Nanobody mutations against a bacterial GDP-mannose pyrophosphatase

Target sequence: MSRPEDDSLIPWTLQKRRVVAQTRIFALEEQQWTCPTDGARSGTFAVIDSPDWVNVFAITPDDELVLIEQFRFGIGAMSIEIPGGIVDDGEDPATTAARELLEETGFAGSEPISLGSISANAAILNNRVHTYVITDAQRTSAQALDEHEQIRVMCVPLSRAREMIASGQIHHSIVVAAFTLLDQWRAGIK

Starting nanobody, numbered sequentially along the chain: QVQLVESGGGVVQAGGSLRLSCAASGSIANAKMIAWYRQAPGNVRRLVAAIVVKKDLINYEDSVRGRFTISRDNAENTVSLQMNSLKPEDTAIYYCNVGQGSGSGSRGYTSWGQGTQVTVSS

Structure prediction before any mutation:
Amino acid sequence: MSRPEDDSLIPWTLQKRRVVAQTRIFALEEQQWTCPTDGARSGTFAVIDSPDWVNVFAITPDDELVLIEQFRFGIGAMSIEIPGGIVDDGEDPATTAARELLEETGFAGSEPISLGSISANAAILNNRVHTYVITDAQRTSAQALDEHEQIRVMCVPLSRAREMIASGQIHHSIVVAAFTLLDQWRAGIK
Amino acid sequence: QVQLVESGGGVVQAGGSLRLSCAASGSIANAKMIAWYRQAPGNVRRLVAAIVVKKDLINYEDSVRGRFTISRDNAENTVSLQMNSLKPEDTAIYYCNVGQGSGSGSRGYTSWGQGTQVTVSS
């Protein structure tokens, strides 16, 4: 019997993948996929093979949010963001969240609480961005930055951070999206 | 996964010392972060001391800096917390936490011990 009149999409099947270029932080691949229809359609698609990323909402006892500012080579400009980084090979994302917060800001607090994950860019990236919250965050050490990092730390009330999103002062898409997860968690939905 | 078992808790007078130990069931040599957390009644579990291995960063909560010392022994697969000059405010359940790397391509994991009670009487 053929499938019923359900017109749900059927996932394509990955057949081959080839590394076109490799950088320190990702690989550009060409991937051959086939459609599962009788037509045996296939195509070649560019996919960036990237490690997963984390970001973290560190919230102080005074209900302020820890933000960072750094130069982002991708846009050639300064960007105001929440702390985060690449999940190191073989590292658990919760460990990455606590570690990156300490390294980038010197803040520590509660155990990381997962807010879930999102696709970074489903059209071309195969990785997830894992978002955590760390409460009772306080600065307890100096920053321990990598050789090429310069990061400025600031704390703002959550209401101010939302104004910065509305004005476009905070514009990194992953950070803007993560606020939806924070809102759900604070509202008791997550 | 590596299992962790804490020991060394107990009841002690203010000003006293305790040494907490955390025995791992396997190697912790590739750990990314090694930590002690504590949870006082009615509070969240919060970081007390941590080693960020790659950076040689050792972090302490302000209230314990100078009194507590975190260390690890990779040969014995143990993590320790030396606690000196204990105060009633240090009363809590103390938890060992190890964030492991598991090698290329494999998802890492974080392990928690069962906790050990520390009670400081005035």

All structures and effects on binding described here are computational predictions, and none was measured.

Step 1. With serine in place of Lys55 in CDR2, affinity was estimated to be far lower than that of the parent, the starting design. The lysine had packed against target Glu103, formed salt bridges with Glu103 and Asp146, and hydrogen-bonded to the Ala144 backbone. Serine only grazed target Ala142, and the nanobody docked differently. A short, neutral side chain presumably could not anchor this acidic site. The mutation was dropped.

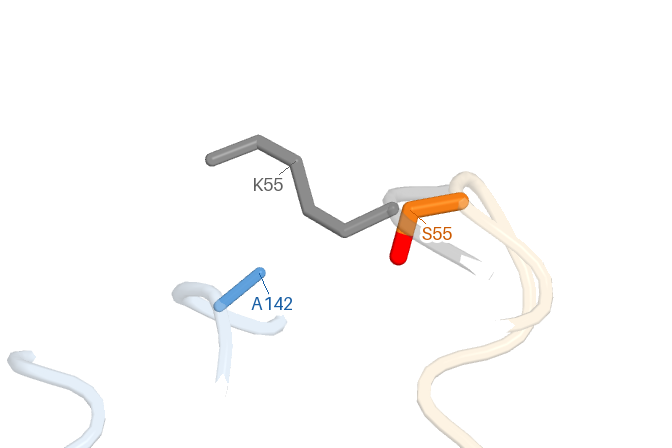
Serine in place of Lys55 near target Ala142, with the old binder laid onto the new pose (old side chain gray, new one orange, target residues blue). Throughout, dashed lines are the polar contacts of just the one model drawn; the text follows the consensus of the predictions, so the two can differ.

Step 2. With arginine in place of Gly108 in CDR3, predicted affinity fell sharply, and the parent stayed. The glycine had shared a backbone hydrogen bond with target Gly90, whereas the variant could not be placed reliably on the target. The long side chain may have crowded this close approach.

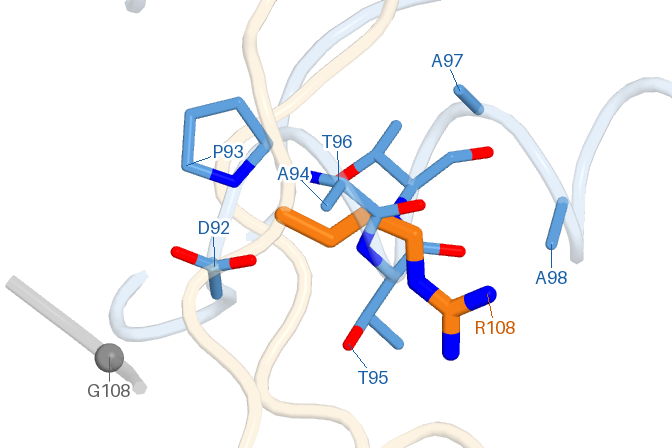
Arginine in place of Gly108, laid onto the earlier pose beside target Asp92 through Ala98.

Step 3. Glycine in place of Ser106 in CDR3 increased the nanobody's predicted affinity, and this variant became the parent. Both residues merely brushed target Gly90. Elsewhere, binder Arg46 gained packing on target Gly109, while binder Met33 lost it on target Leu102. These shifts did not clearly explain the gain, though glycine may have eased the loop's turn.

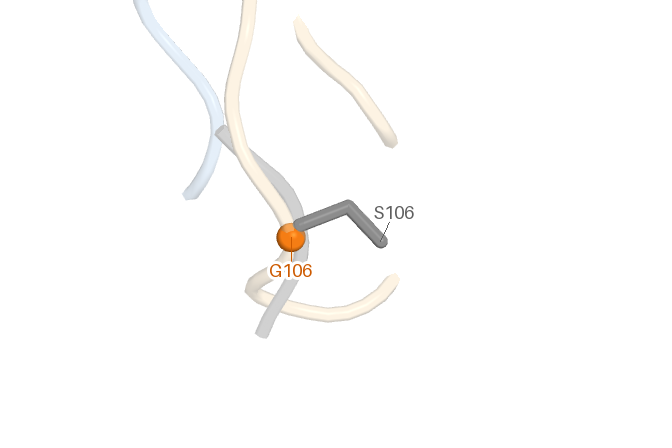
Glycine in place of Ser106, with no target residue close enough to draw.

Step 4. With threonine in place of Gly105 in CDR3, the modelled grip was looser than before, so the mutation was discarded. A faint contact with target Asp89 disappeared, as did the backbone hydrogen bond from binder Thr110 to target Asp92. The branched side chain may have restricted the loop's shape.

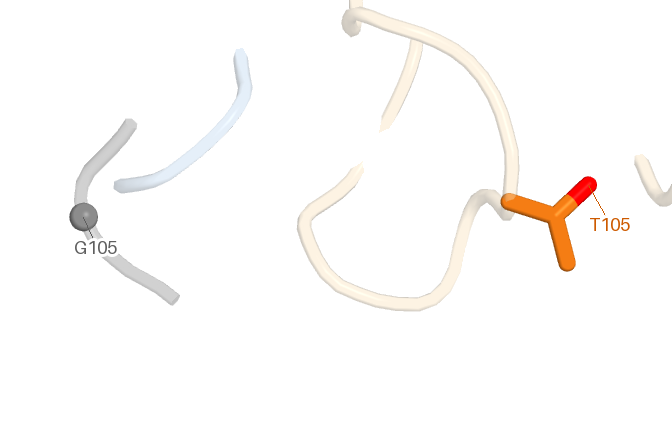
Threonine in place of Gly105, with the old binder laid onto the new pose and no target residue close enough to draw.

Step 5. Proline in place of Arg107 in CDR3 yielded a binder expected to grip about as firmly as the parent, which was retained. Either residue only skimmed target Gly90, suggesting that the arginine's charge contributed little.

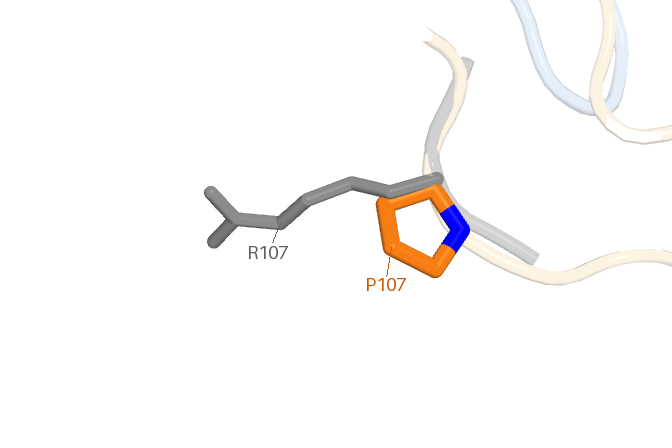
Proline in place of Arg107, with no target residue close enough to draw.

Step 6. Leucine replaced Val52 and aspartate replaced Leu57 in CDR2, while tryptophan replaced Gln100 and lysine replaced Tyr109 in CDR3. Affinity was estimated to be far below the parent's, and the set was dropped. Leu52 still packed on target Arg99 but traded Glu103 for Leu102. Asp57 kept only a slight touch on target Ala144, and the new CDR3 side chains remained peripheral. Binder Asn59 lost a hydrogen bond to target Thr140, and binder Ser102 switched its backbone bond from target Gly90 to Asp89. Aspartate may have been unwelcome near the acidic site, but no mutation was isolated.

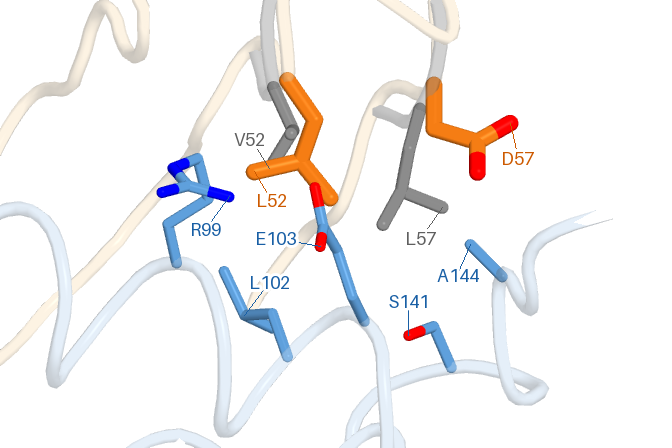
Leucine in place of Val52 and aspartate in place of Leu57, with target Arg99, Leu102, Glu103, Ser141 and Ala144.

Step 7. Proline replaced Val53 and tyrosine replaced Asn59 in CDR2, while methionine replaced Gln100 and lysine replaced Arg107 in CDR3. Predicted affinity went up, and all four were carried into the new parent. Asn59 had packed on target Leu102 and hydrogen-bonded to Thr140 and Ser141. Tyrosine gave up the Ser141 bond but spread its packing across Leu102, Ala108 and Thr140. Binder Asp62 also settled against target Thr140, while binder Val52 left target Glu103. The other new residues made little or no contact, so the ring's broader packing was a plausible but unproven cause.

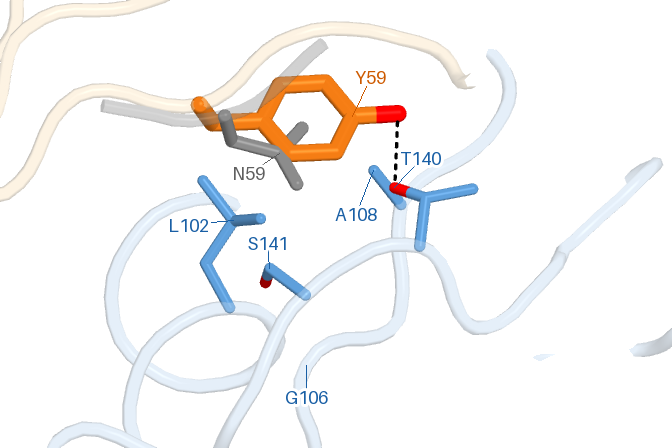
Tyrosine in place of Asn59, with target Leu102, Ala108, Thr140 and Ser141.

Step 8. Histidine in place of Gly101 in CDR3 left predicted affinity essentially unaltered and was not adopted. Where glycine had grazed target Gly90, histidine packed on it and hydrogen-bonded to the Asp89 backbone. The added contacts brought no evident benefit.

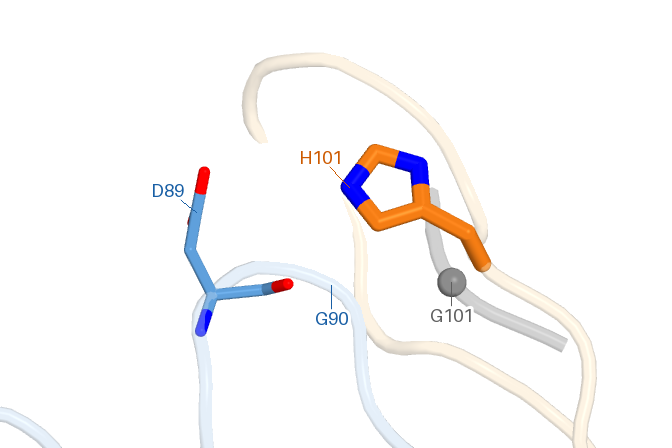
Histidine in place of Gly101, with target Asp89 and Gly90.

Step 9. Isoleucine replaced Leu57 in CDR2, and alanine, aspartate and asparagine replaced Gly101, Gly108 and Tyr109 in CDR3. The modelled grip was about as tight as before, and the parent stayed. Ile57 preserved the packing on target Ala144, while Asn109 had no stable contact. Asp108 lost the backbone bond to target Gly90, but Ala101 formed one. Likewise, binder Thr110 lost bonds to target Asp92 and Thr95, while binder Gly99 bonded to the Asp92 backbone. These exchanges may have balanced out, and glycine was evidently not indispensable at binder position 108.

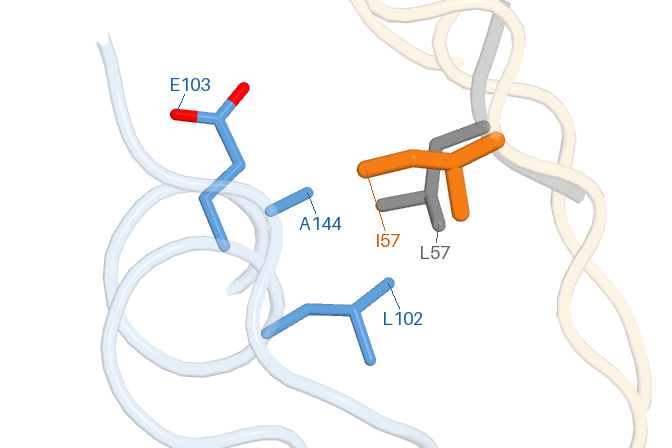
Isoleucine in place of Leu57, with target Leu102, Glu103 and Ala144.

Step 10. Lysine in place of Tyr59, with threonine, arginine and serine in place of CDR3's Ser102, Tyr109 and Thr110, yielded a binder expected to grip far less firmly. None was kept. Lys59 packed on target Leu102 and Ser141 but lost Ala108 and Thr140. Thr102 lost the backbone bond to target Gly90, Ser110 lost the bond to target Thr95, and Arg109 stayed peripheral. Both loops gave up contacts, so the loss could not be assigned to one mutation.

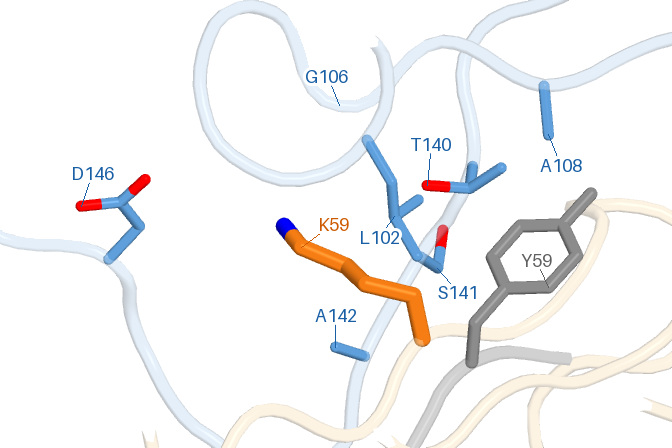
Lysine in place of Tyr59, with target Leu102, Ala108, Thr140 and Ser141.

Step 11. With alanine in place of Ser102 in CDR3, affinity was estimated to be close to that of the parent, which remained. Alanine kept the backbone bond to target Gly90 and added packing there, so the serine hydroxyl appeared dispensable.

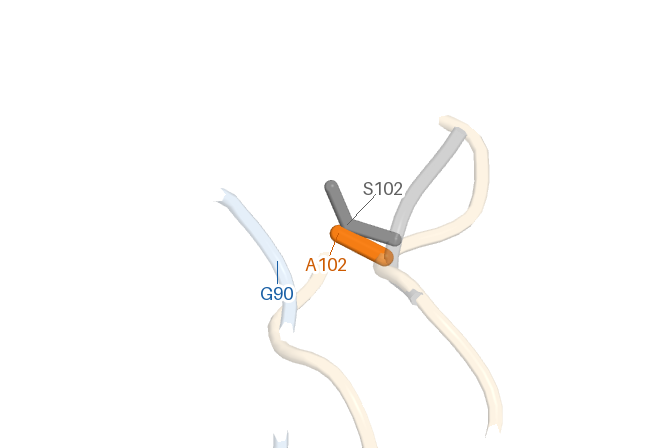
Alanine in place of Ser102, with target Gly90.

Step 12. Threonine replaced Val52 and tyrosine replaced Leu57 in CDR2, while isoleucine replaced Gly106 and tryptophan replaced Tyr109 in CDR3. Predicted affinity went down steeply, and the set was discarded. Thr52 added a hydrogen bond to target Glu103, Tyr57 bonded to target Ser141 and Ala142, and Trp109 packed on target Ala94 and Thr95. However, Ile106 made no lasting contact, binder Gly108 lost its bond to target Gly90, and binder Thr110 lost bonds to target Asp92 and Thr95. Bulkier residues may have displaced CDR3, outweighing the new contacts.

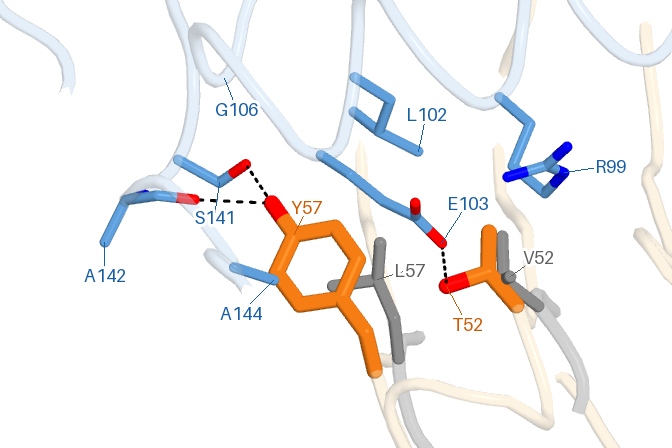
Tyrosine in place of Leu57 and threonine in place of Val52, with target Arg99, Leu102, Glu103, Ser141, Ala142 and Ala144.

Step 13. Methionine in place of Tyr59 did not appreciably alter predicted affinity, and tyrosine was retained. Methionine still packed on target Leu102 and Thr140, but lost Ala108 and the Thr140 hydrogen bond, while binder Leu57 gained packing on target Leu102. Nonpolar coverage therefore seemed to matter more here than the hydroxyl.

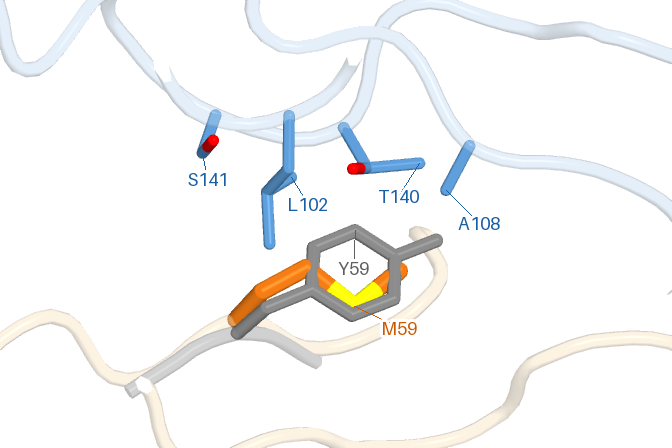
Methionine in place of Tyr59, with target Leu102, Ala108, Thr140 and Ser141.

Step 14. With tyrosine in place of Ser102, the modelled grip was looser than before, and the parent stayed. The backbone bond to target Gly90 survived and binder Gly105 gained one to target Asp89, but binder Thr110 lost its backbone bond to target Asp92. Given that alanine was tolerated, the ring's bulk may have shifted the loop.

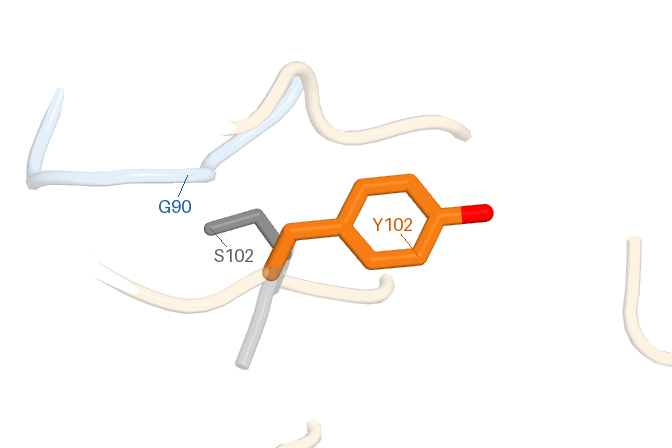
Tyrosine in place of Ser102, with target Gly90.

Step 15. Valine, serine, asparagine and serine in place of Pro53, Lys55, Tyr59 and Thr110 yielded a binder expected to grip far less firmly, and the set was dropped. Ser55 lost the salt bridges to target Glu103 and Asp146, and the pose changed. Asn59 left target Leu102 and Ala108, Ser110 moved from target Asp92 and Thr95 to Asp88, and Val53 made no stable contact. Judging from step 1, losing Lys55 could have been enough.

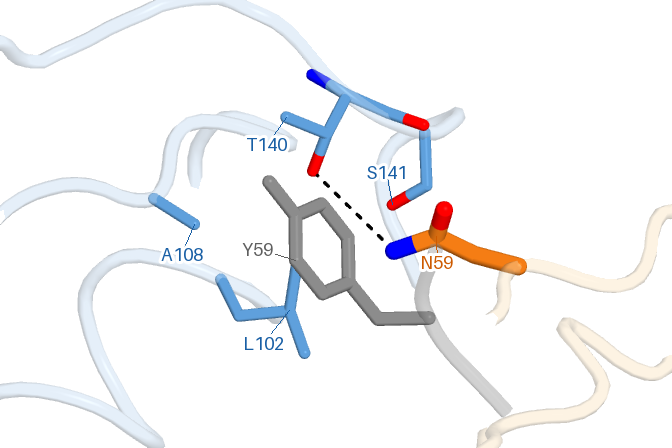
Asparagine in place of Tyr59, with target Leu102, Ala108, Thr140 and Ser141.

The best design came from step 7 and carried Pro53, Tyr59, Met100, Gly106 and Lys107. Its predicted binding was far better than the starting nanobody's, with a confidently modelled interface.

Final sequence: QVQLVESGGGVVQAGGSLRLSCAASGSIANAKMIAWYRQAPGNVRRLVAAIVPKKDLIYYEDSVRGRFTISRDNAENTVSLQMNSLKPEDTAIYYCNVGMGSGSGGKGYTSWGQGTQVTVSS

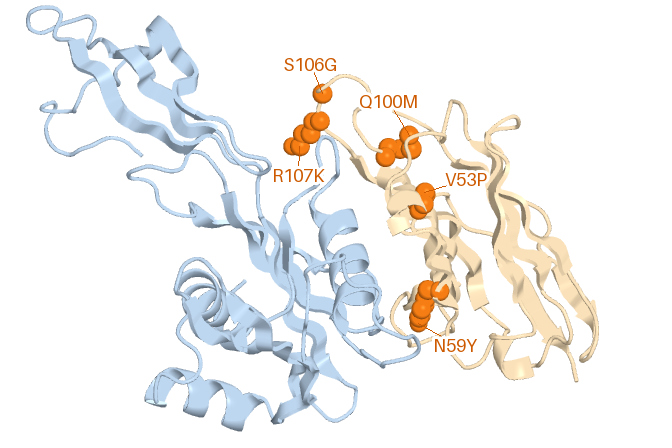
The final complex, with the target pale blue, the binder pale orange and side chains that differ from the start as orange spheres.

In CDR2, the predictions favored a long, positive side chain at binder position 55, where lysine reached target Glu103 and Asp146. Position 59 suited tyrosine or methionine covering target Leu102 and Thr140, and position 57 accepted leucine or isoleucine against target Ala144.

In CDR3, they favored small residues that let the backbone lie along target Gly90 and Asp92: serine or alanine at binder position 102, and glycine at 105 and 106. Binder Thr110 bonded to target Asp92 and Thr95 but was never varied alone.

Other contacts were present but untested. Framework Tyr37, Arg45 and Trp112 gathered around target Glu111, and framework Leu47 paired with the target Gly109 backbone. Binder Met33 packed on target Ala98 and Arg99, and binder Lys54 formed a salt bridge with target Asp88.

The predictions argued against serine at binder position 55, arginine at 108, threonine at 105 and tyrosine at 102. Extra side-chain contacts alone were a poor guide to improvement, especially when CDR3 lost backbone hydrogen bonds without replacing them.